# Nanobody designs against a NIPSNAP protein

Target, a NIPSNAP protein: MQDRLRRWGLTAATLTAAALFTIPTSATERATMIEQLRIYEIFESNKDAFHARFRDHAARIMKTYGFDIAAMWEAKTKDRTEFVYVLRWPDEATMRESWARFMQDAEWSRIKDSSAAEHGRMVGAIEERVMQRTSYSP

Starting nanobody, numbered sequentially along the chain: QVQLVESGGGLVQAGGSLRLSCVVSGSISSIYSMGWYRQAPGKQRELVAAITSSGVTNYVDSVKGRFTISKDNAKKTVYLQMNSLKPEDTADYFCNLEDDINPRGFVWGQGTQVTVSS

Predicted structure:
Amino acid sequence: MQDRLRRWGLTAATLTAAALFTIPTSATERATMIEQLRIYEIFESNKDAFHARFRDHAARIMKTYGFDIAAMWEAKTKDRTEFVYVLRWPDEATMRESWARFMQDAEWSRIKDSSAAEHGRMVGAIEERVMQRTSYSP
Amino acid sequence: QVQLVESGGGLVQAGGSLRLSCVVSGSISSIYSMGWYRQAPGKQRELVAAITSSGVTNYVDSVKGRFTISKDNAKKTVYLQMNSLKPEDTADYFCNLEDDINPRGFVWGQGTQVTVSS
Repeated sequence: MQDRLRRWGLTAATLTAAALFTIPTSATERATMIEQLRIYEIFESNKDAFHARFRDHAARIMKTYGFDIAAMWEAKTKDRTEFVYVLRWPDEATMRESWARFMQDAEWSRIKDSSAAEHGRMVGAIEERVMQRTSYSP
Repeated sequence: QVQLVESGGGLVQAGGSLRLSCVVSGSISSIYSMGWYRQAPGKQRELVAAITSSGVTNYVDSVKGRFTISKDNAKKTVYLQMNSLKPEDTADYFCNLEDDINPRGFVWGQGTQVTVSS
């Protein structure tokens, strides 16, 4: 009787179900891509402080939440001065989630408080359009 | 739906006083700030005073020392005490609310007229 079999225990392989969340590039998701036009009323008395806050803080923090800013403008009508910008989104659900997270950001909240203390409110009315790009748009 | 209703405007002689009130009604998740703006005929709307939820205040220079913004959280009301009124304070006065969470949450009242005669 020879009992020479040493059995090495098999290490239990931990099957980690890694859900790979790949960013879809499907034609369906590109066809549902949207743009969000934002029109802020801003005020001549403190617009330089508004621009500094947006340029130096808001735009940077927005990017950490997946905001894609296509362009930014200042416009003047006979009745008011405006800050206008366009955001690109893969869909409306992502837009709403990213906005909710950005508006709850602690750094952004502190910057809004400190700027309100120094300059008052810098934004009045906000208008928006949720839009789909036309096929012939550049 | 959130509504803002201003009251307390009227006609007053120069050097007089008025107190404006703005009452918030309806459902709102969170108020970041409230403020008073004014618009004279042919002019753009301008900030007069604002107060944040934490009580931080700001005033346009032309009203500092004459106007005081305050709030009553229990009544959901913001006040503008206007003293030493001048003819150049004549305008429509609008209450404004900034929602803390909603990125479109700027709400305006319909305004109350203040007329200061000499």

All structures and effects on binding described here come from computation, not from experiment.

## P103I

In the starting design, Pro103 of CDR3 rests against the target's helical residues Trp99 and Met103, and its backbone hydrogen-bonds to the target's Arg38. Replacing it with isoleucine gives a predicted loss. The variant cannot be placed reliably on the target, so its contacts are unknown. The proline ring may hold the loop in a shape that hydrophobic bulk alone cannot maintain.

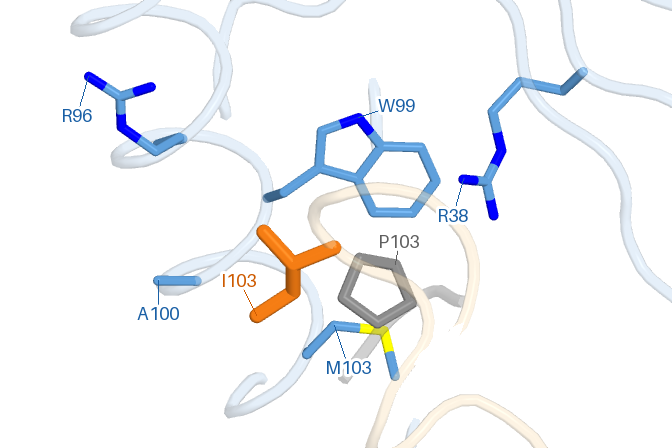
P103I near target Arg38, Trp99 and Met103, with the old side chain gray, the new one orange and target residues blue. In every panel, a dashed line is a polar contact in that particular model; the text follows the consensus of the predictions, so the two can differ.

## D100K

Asp100, also in CDR3, only grazes the target's Met103 and Lys112. Lysine here brings a large predicted gain, and this design becomes the running best. Lys100 forms a salt bridge with the target's Asp113 and hydrogen-bonds through its backbone to Lys112, while the binder's Phe106 gains contact with target Arg121. The likely reason is that a long, positive side chain can pair with Asp113, which an aspartate would repel.

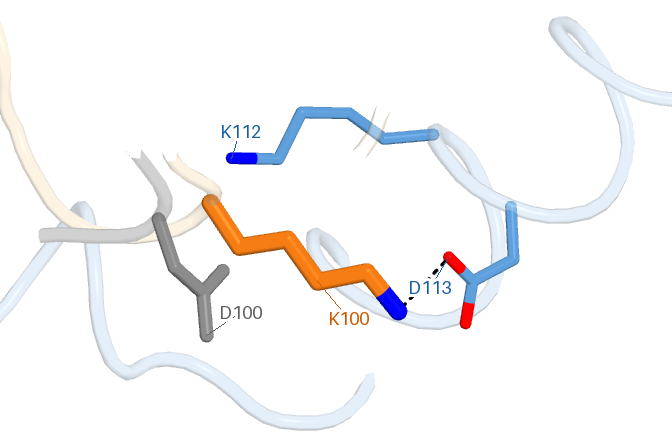
D100K beside target Lys112 and Asp113.

## S54P

Ser54 in CDR2 lies against Ala117 on a target helix. The change to proline yields a predicted gain and is carried forward. Pro54 covers both Ala116 and Ala117, and the binder's Thr52 gains a hydrogen bond to the Ala116 backbone. The ring probably suits this small nonpolar patch and may also steady the loop.

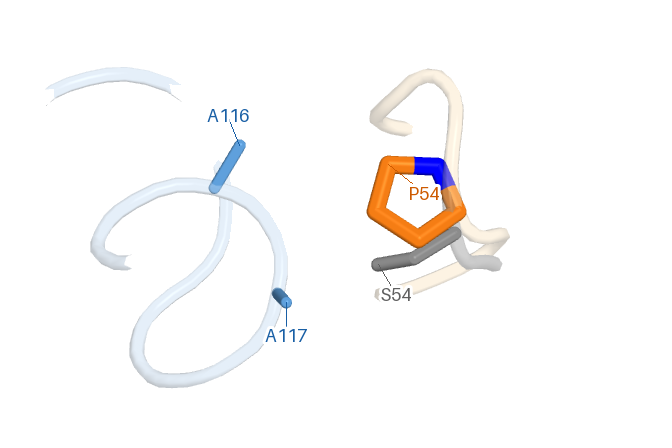
S54P beside target Ala116 and Ala117.

## G35W

Gly35, at the end of CDR1, makes only marginal contact with Arg121 in a target loop. With tryptophan in its place, the predicted loss is large. No dependable binding pose emerges. The indole may need space that Arg121 or neighboring binder residues already occupy.

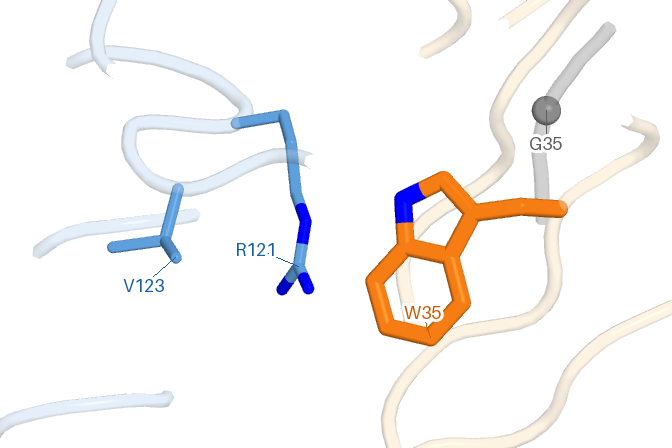
G35W with target Arg121 and Val123.

## G35R

Arginine is next to replace Gly35, which just reaches the target's Arg121. This too produces a large predicted loss, and the model again fails to settle on a pose. Crowding is a plausible cause, perhaps compounded by placing one positive charge near another.

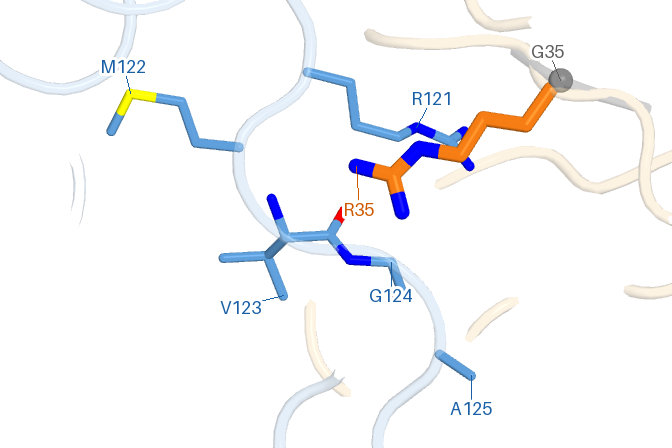
G35R laid onto the earlier design's pose, with target residues Arg121 through Ala125.

## G35T

This design puts threonine, a small polar residue, in place of the same glycine near target Arg121. A large predicted loss follows. Thr35 does hydrogen-bond to Arg121, but the surrounding interface shifts. The binder's Asn58 stops packing against Arg121, and its Tyr37 stops packing against target Glu41. The binder's Tyr32 leaves target Asp113, touches Ala116, and hydrogen-bonds to Arg53 and the Lys112 backbone. These contacts do not clearly explain the result, though even a small side chain may disturb the fit around Arg121.

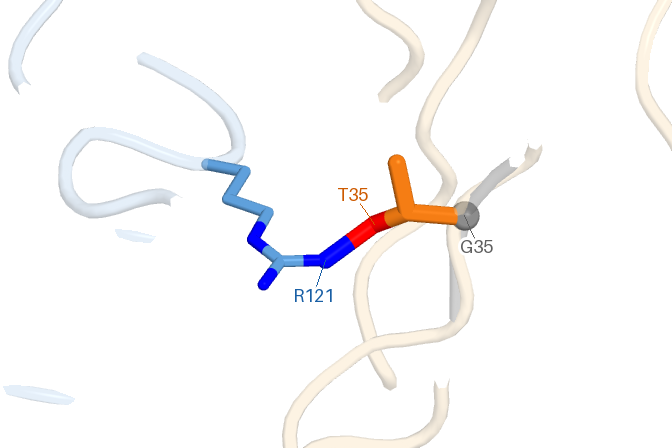
G35T beside target Arg121.

## R104M

Arg104 in CDR3 lies against Glu128 on a target strand and forms a salt bridge with it. Methionine leaves predicted binding essentially unchanged, and the running best keeps arginine. Met104 contacts the target's Ile126 and Glu128, while the binder's Tyr32 loses its contact with Asp113. The salt bridge appears dispensable, perhaps because nonpolar packing makes up for it.

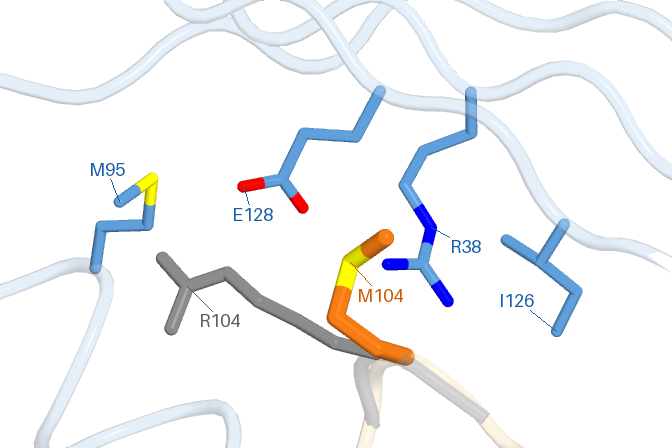
R104M among target Arg38, Met95, Ile126 and Glu128.

## G35E

Glutamate introduces a negative charge at Gly35, which lightly touches the target's positive Arg121. The result is a large predicted loss, with no trustworthy pose. Aromatic, positive, small polar and negative replacements all fare badly here. The position therefore seems to need glycine's lack of a side chain, or its backbone freedom, more than any chemical partner for Arg121.

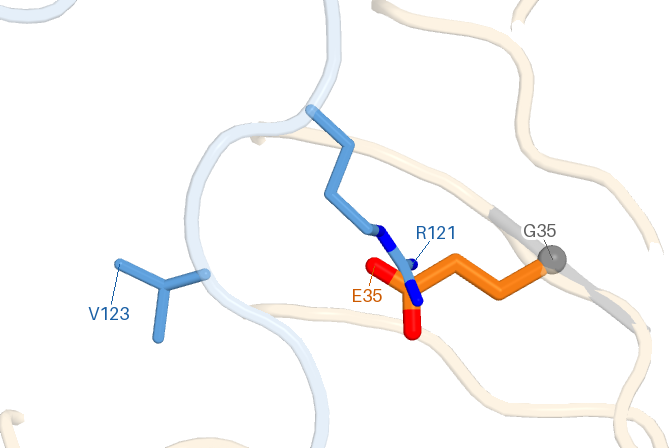
G35E laid onto the earlier design's pose, with target Arg121 and Val123.

## N58D

Asn58 in CDR2 sits against the target's Gly120 and Arg121 and hydrogen-bonds to the Arg121 backbone. Exchanging its amide for a carboxylate causes a predicted loss. Asp58 retains the hydrogen bond but not the packing, and the binder's Tyr32 loses contact with target Asp113. A neutral amide, which can both donate and accept hydrogen bonds, probably matches this stretch of backbone better.

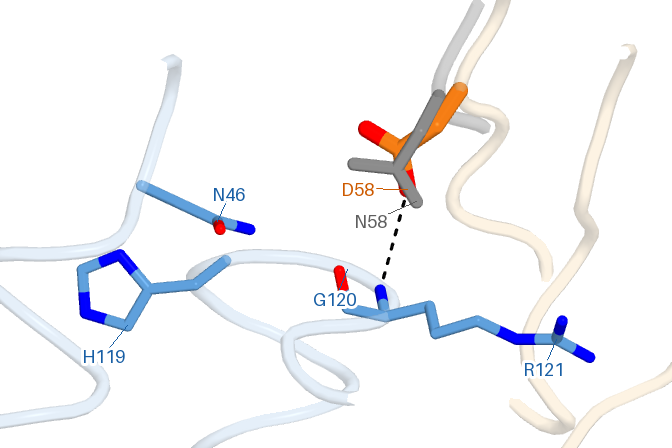
N58D near target Asn46, His119, Gly120 and Arg121.

## P54F

Pro54, which covers the target's Ala116 and Ala117, becomes phenylalanine. There is no appreciable predicted gain or loss, so proline stays. Phe54 touches both alanines and extends to Asp113. The binder's Tyr32 shifts as it does with G35T, while its Tyr37 and Phe106 lose packing against target Glu41 and Ala125, respectively. The site evidently accommodates a larger ring, but the extra reach may be offset elsewhere.

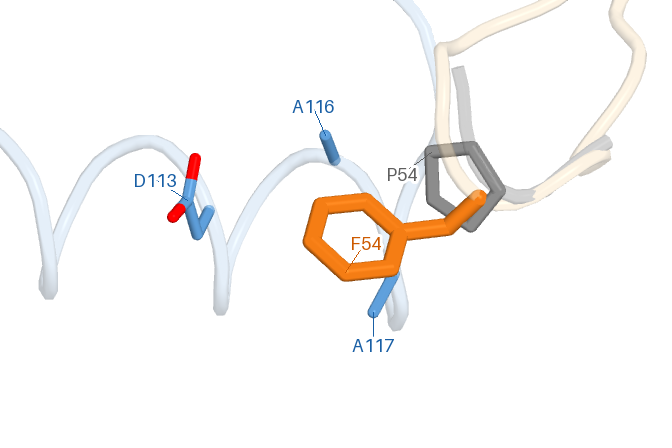
P54F beside target Asp113, Ala116 and Ala117.

## T52I

Thr52 in CDR2 hydrogen-bonds to the backbone of target Ala116 and contacts Ala116 and Gly120. Isoleucine, similarly branched but without a hydroxyl, leads to a predicted loss. Ile52 keeps the packing and gives up the hydrogen bond. The binder's Pro54 also comes away from both target alanines, and its Tyr32 from Asp113. The hydroxyl likely helps seat CDR2 against the helix.

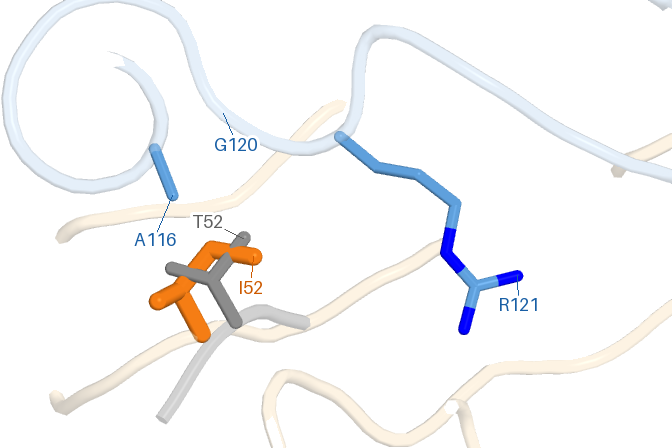
T52I near target Ala116, Gly120 and Arg121.

## R104Y

Tyrosine replaces Arg104, the binder's salt-bridge partner for target Glu128. The edit registers a predicted gain and joins the running best. Tyr104 stays against Glu128 and also reaches the target's Trp99. Tyr32, Tyr37 and Asn58 of the binder rearrange as they do with G35T, so those shifts are unlikely to explain the gain alone. Aromatic packing against Trp99, which neither arginine nor methionine makes, is the more probable cause.

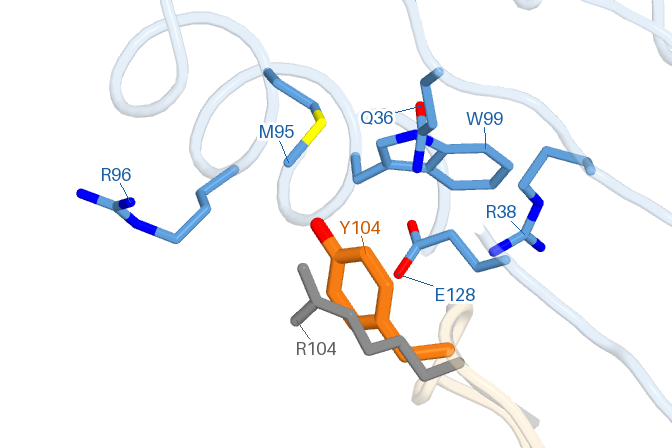
R104Y among target Gln36, Arg38, Met95, Arg96, Trp99 and Glu128.

## N58Y

In the running best, Asn58 still hydrogen-bonds to the backbone of target Arg121. Tyrosine at this position shows a predicted loss. Tyr58 forfeits that bond and only brushes the target's Phe43 and Ser45. In CDR3, Lys100 loses its hydrogen bond and packing with target Ser109, and Ile101 loses contact with target Met103. Together with N58D, this suggests that the site prefers a compact, neutral polar group.

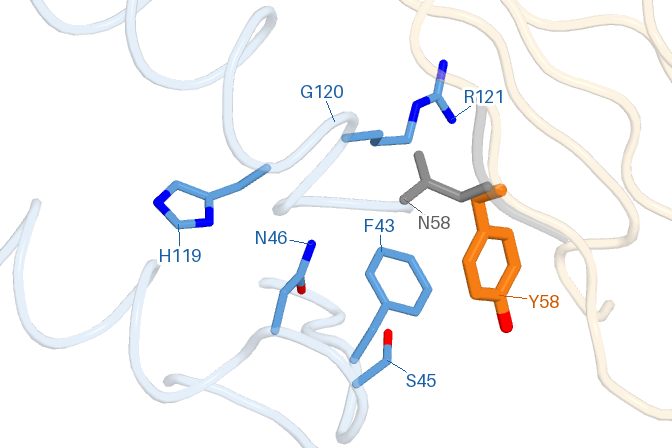
N58Y near target Phe43, Ser45 and the stretch from His119 to Arg121.

## P103G

Glycine removes the ring of Pro103, the binder residue that contacts target Trp99 and Met103 and bonds through its backbone to Arg38. The predicted loss is large. Gly103 keeps only a faint contact with Met103. The binder's Lys100 also separates from target Ser109, and its Tyr104 from Glu128. Removing both packing surface and backbone restraint probably loosens much of CDR3.

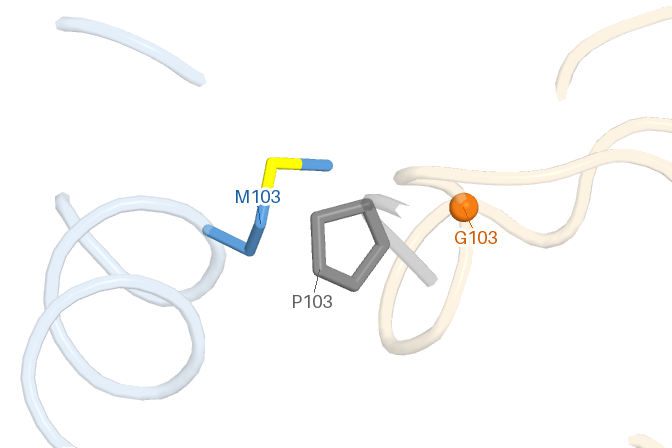
P103G near target Met103, with the old binder laid onto the new pose.

## P54I

Isoleucine takes the place of Pro54 over the target's Ala116 and Ala117. This design scores as a predicted loss. Ile54 touches only Ala117, and the hydrogen bond from the binder's Thr52 to Ala116 disappears. The binder's Asn58 regains packing against Arg121, but its Ile101 leaves target Met103. Proline and phenylalanine both cover Ala116 and preserve the Thr52 bond, whereas serine and isoleucine do neither, so shape seems to matter more than hydrophobicity alone.

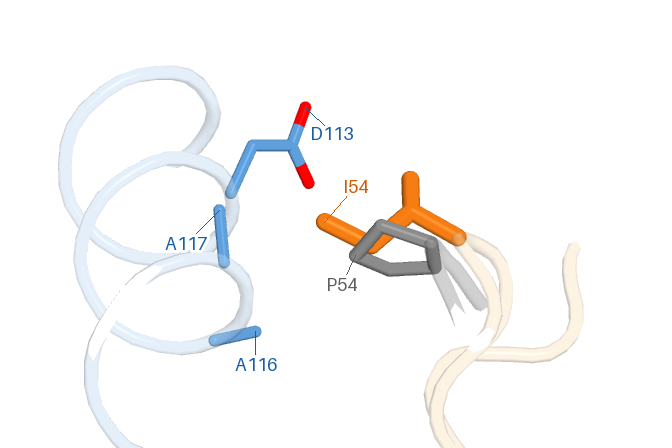
P54I beside target Asp113, Ala116 and Ala117.

## P103V

Valine offers a nonpolar side chain close in size to that of Pro103, the binder's contact with target Arg38, Trp99 and Met103. It gives a predicted loss. Val103 keeps the backbone bond to Arg38 and the contact with Trp99, but misses Met103. The binder's Ile101 also loses that methionine, and its Lys100 loses target Ser109. Matching proline's size apparently does not reproduce the loop shape.

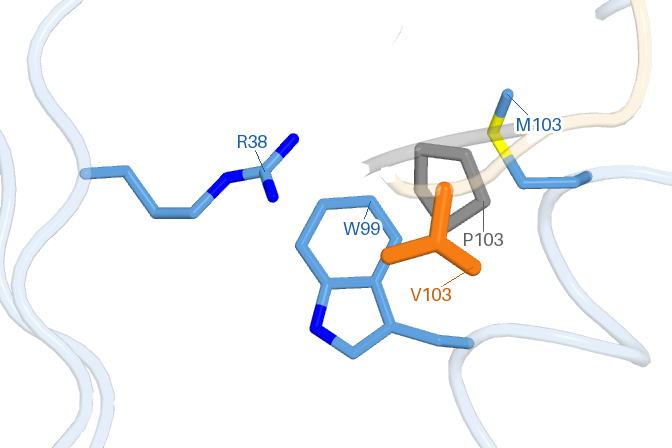
P103V with target Arg38, Trp99 and Met103.

## P103S

This edit substitutes serine for Pro103, against the same target residues: Arg38, Trp99 and Met103. A predicted loss results. Ser103 preserves the backbone hydrogen bond and the packing, and only the contact between binder Ile101 and target Met103 drops away. Contacts explain little here, which supports the inference that proline contributes by restraining the CDR3 backbone.

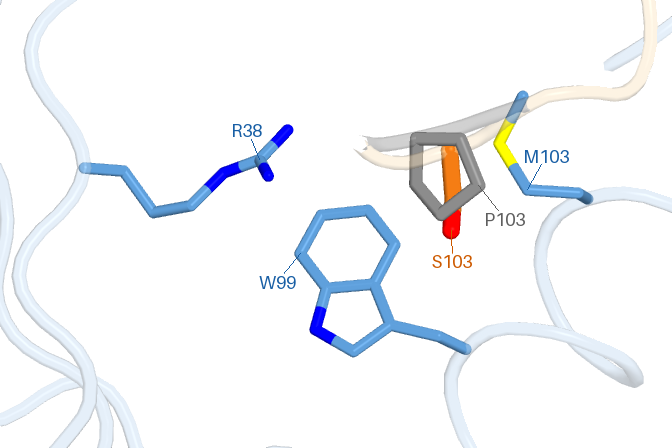
P103S with target Arg38, Trp99 and Met103.

## G105N

Gly105 in CDR3 makes only a passing contact with Ile126 on a target strand. Asparagine delivers a predicted gain and is retained. Asn105 has no persistent contact with the target, so direct interactions do not account for the result. It may favor the bound shape of the loop, though that is conjecture.

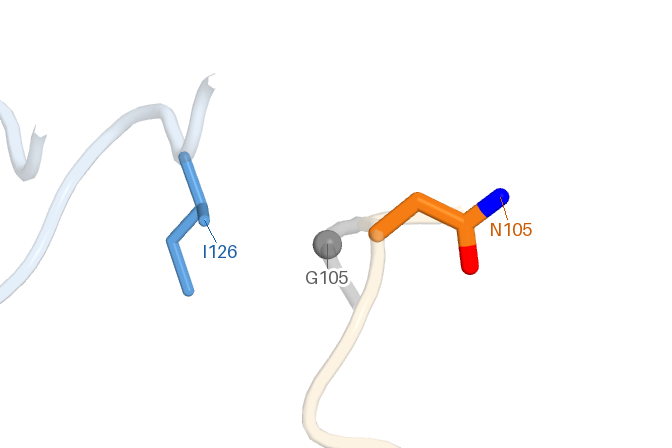
G105N near target Ile126.

## S54P/D100K/R104Y/G105N

The best design overall combines these four edits. It shows a large predicted gain over the starting nanobody, and its interface is modelled with confidence.

Final sequence: QVQLVESGGGLVQAGGSLRLSCVVSGSISSIYSMGWYRQAPGKQRELVAAITSPGVTNYVDSVKGRFTISKDNAKKTVYLQMNSLKPEDTADYFCNLEDKINPYNFVWGQGTQVTVSS

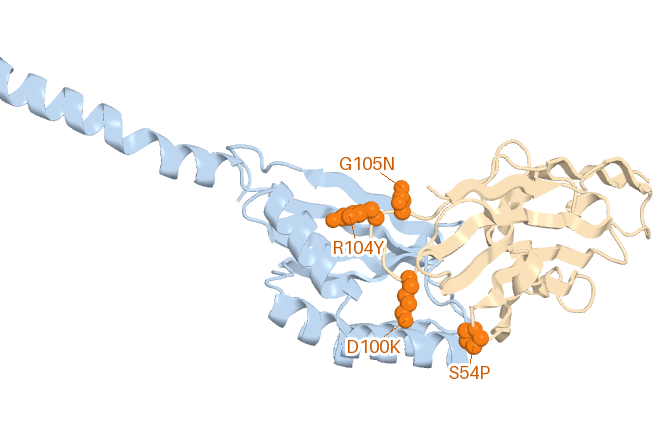
The whole final complex, with the target pale blue, the binder pale orange and the side chains that differ from the start as orange spheres.

## What the predictions favor against this target

Along the target helix spanning Ser109 to Ala117, the predictions favor a positive charge, short polar bonds and compact packing. The binder's Lys100 pairs with Asp113 and hydrogen-bonds to Ser109, and it provides the largest predicted gain of any single edit. Position 52 favors a hydroxyl that can reach the Ala116 backbone. Position 54 favors a ring that covers both alanines, with proline sufficient and phenylalanine no better.

Around the target's Trp99 and Met103, the preference is for proline at binder position 103 and an aromatic neighbor at 104, which does better than a salt bridge to Glu128. Asparagine is favored over glycine at 105, apparently for an indirect reason.

The target's Arg121 is surrounded by the binder's Ser33, Ala50, Thr52, Asn58, Asn96 and Phe106. Here the predictions favor a neutral amide at 58 and glycine at 35. The binder's Tyr32 and Tyr37 add hydrogen bonds to target Arg53 and Glu41, and Phe106 extends over Val123, Gly124 and Ile126, but these positions were not varied.

The predictions argue against adding a side chain at binder position 35, replacing Pro103, placing isoleucine at 52 or 54, using an acid or a bulky ring at 58, and leaving a negative charge at 100, close to the target's Asp113.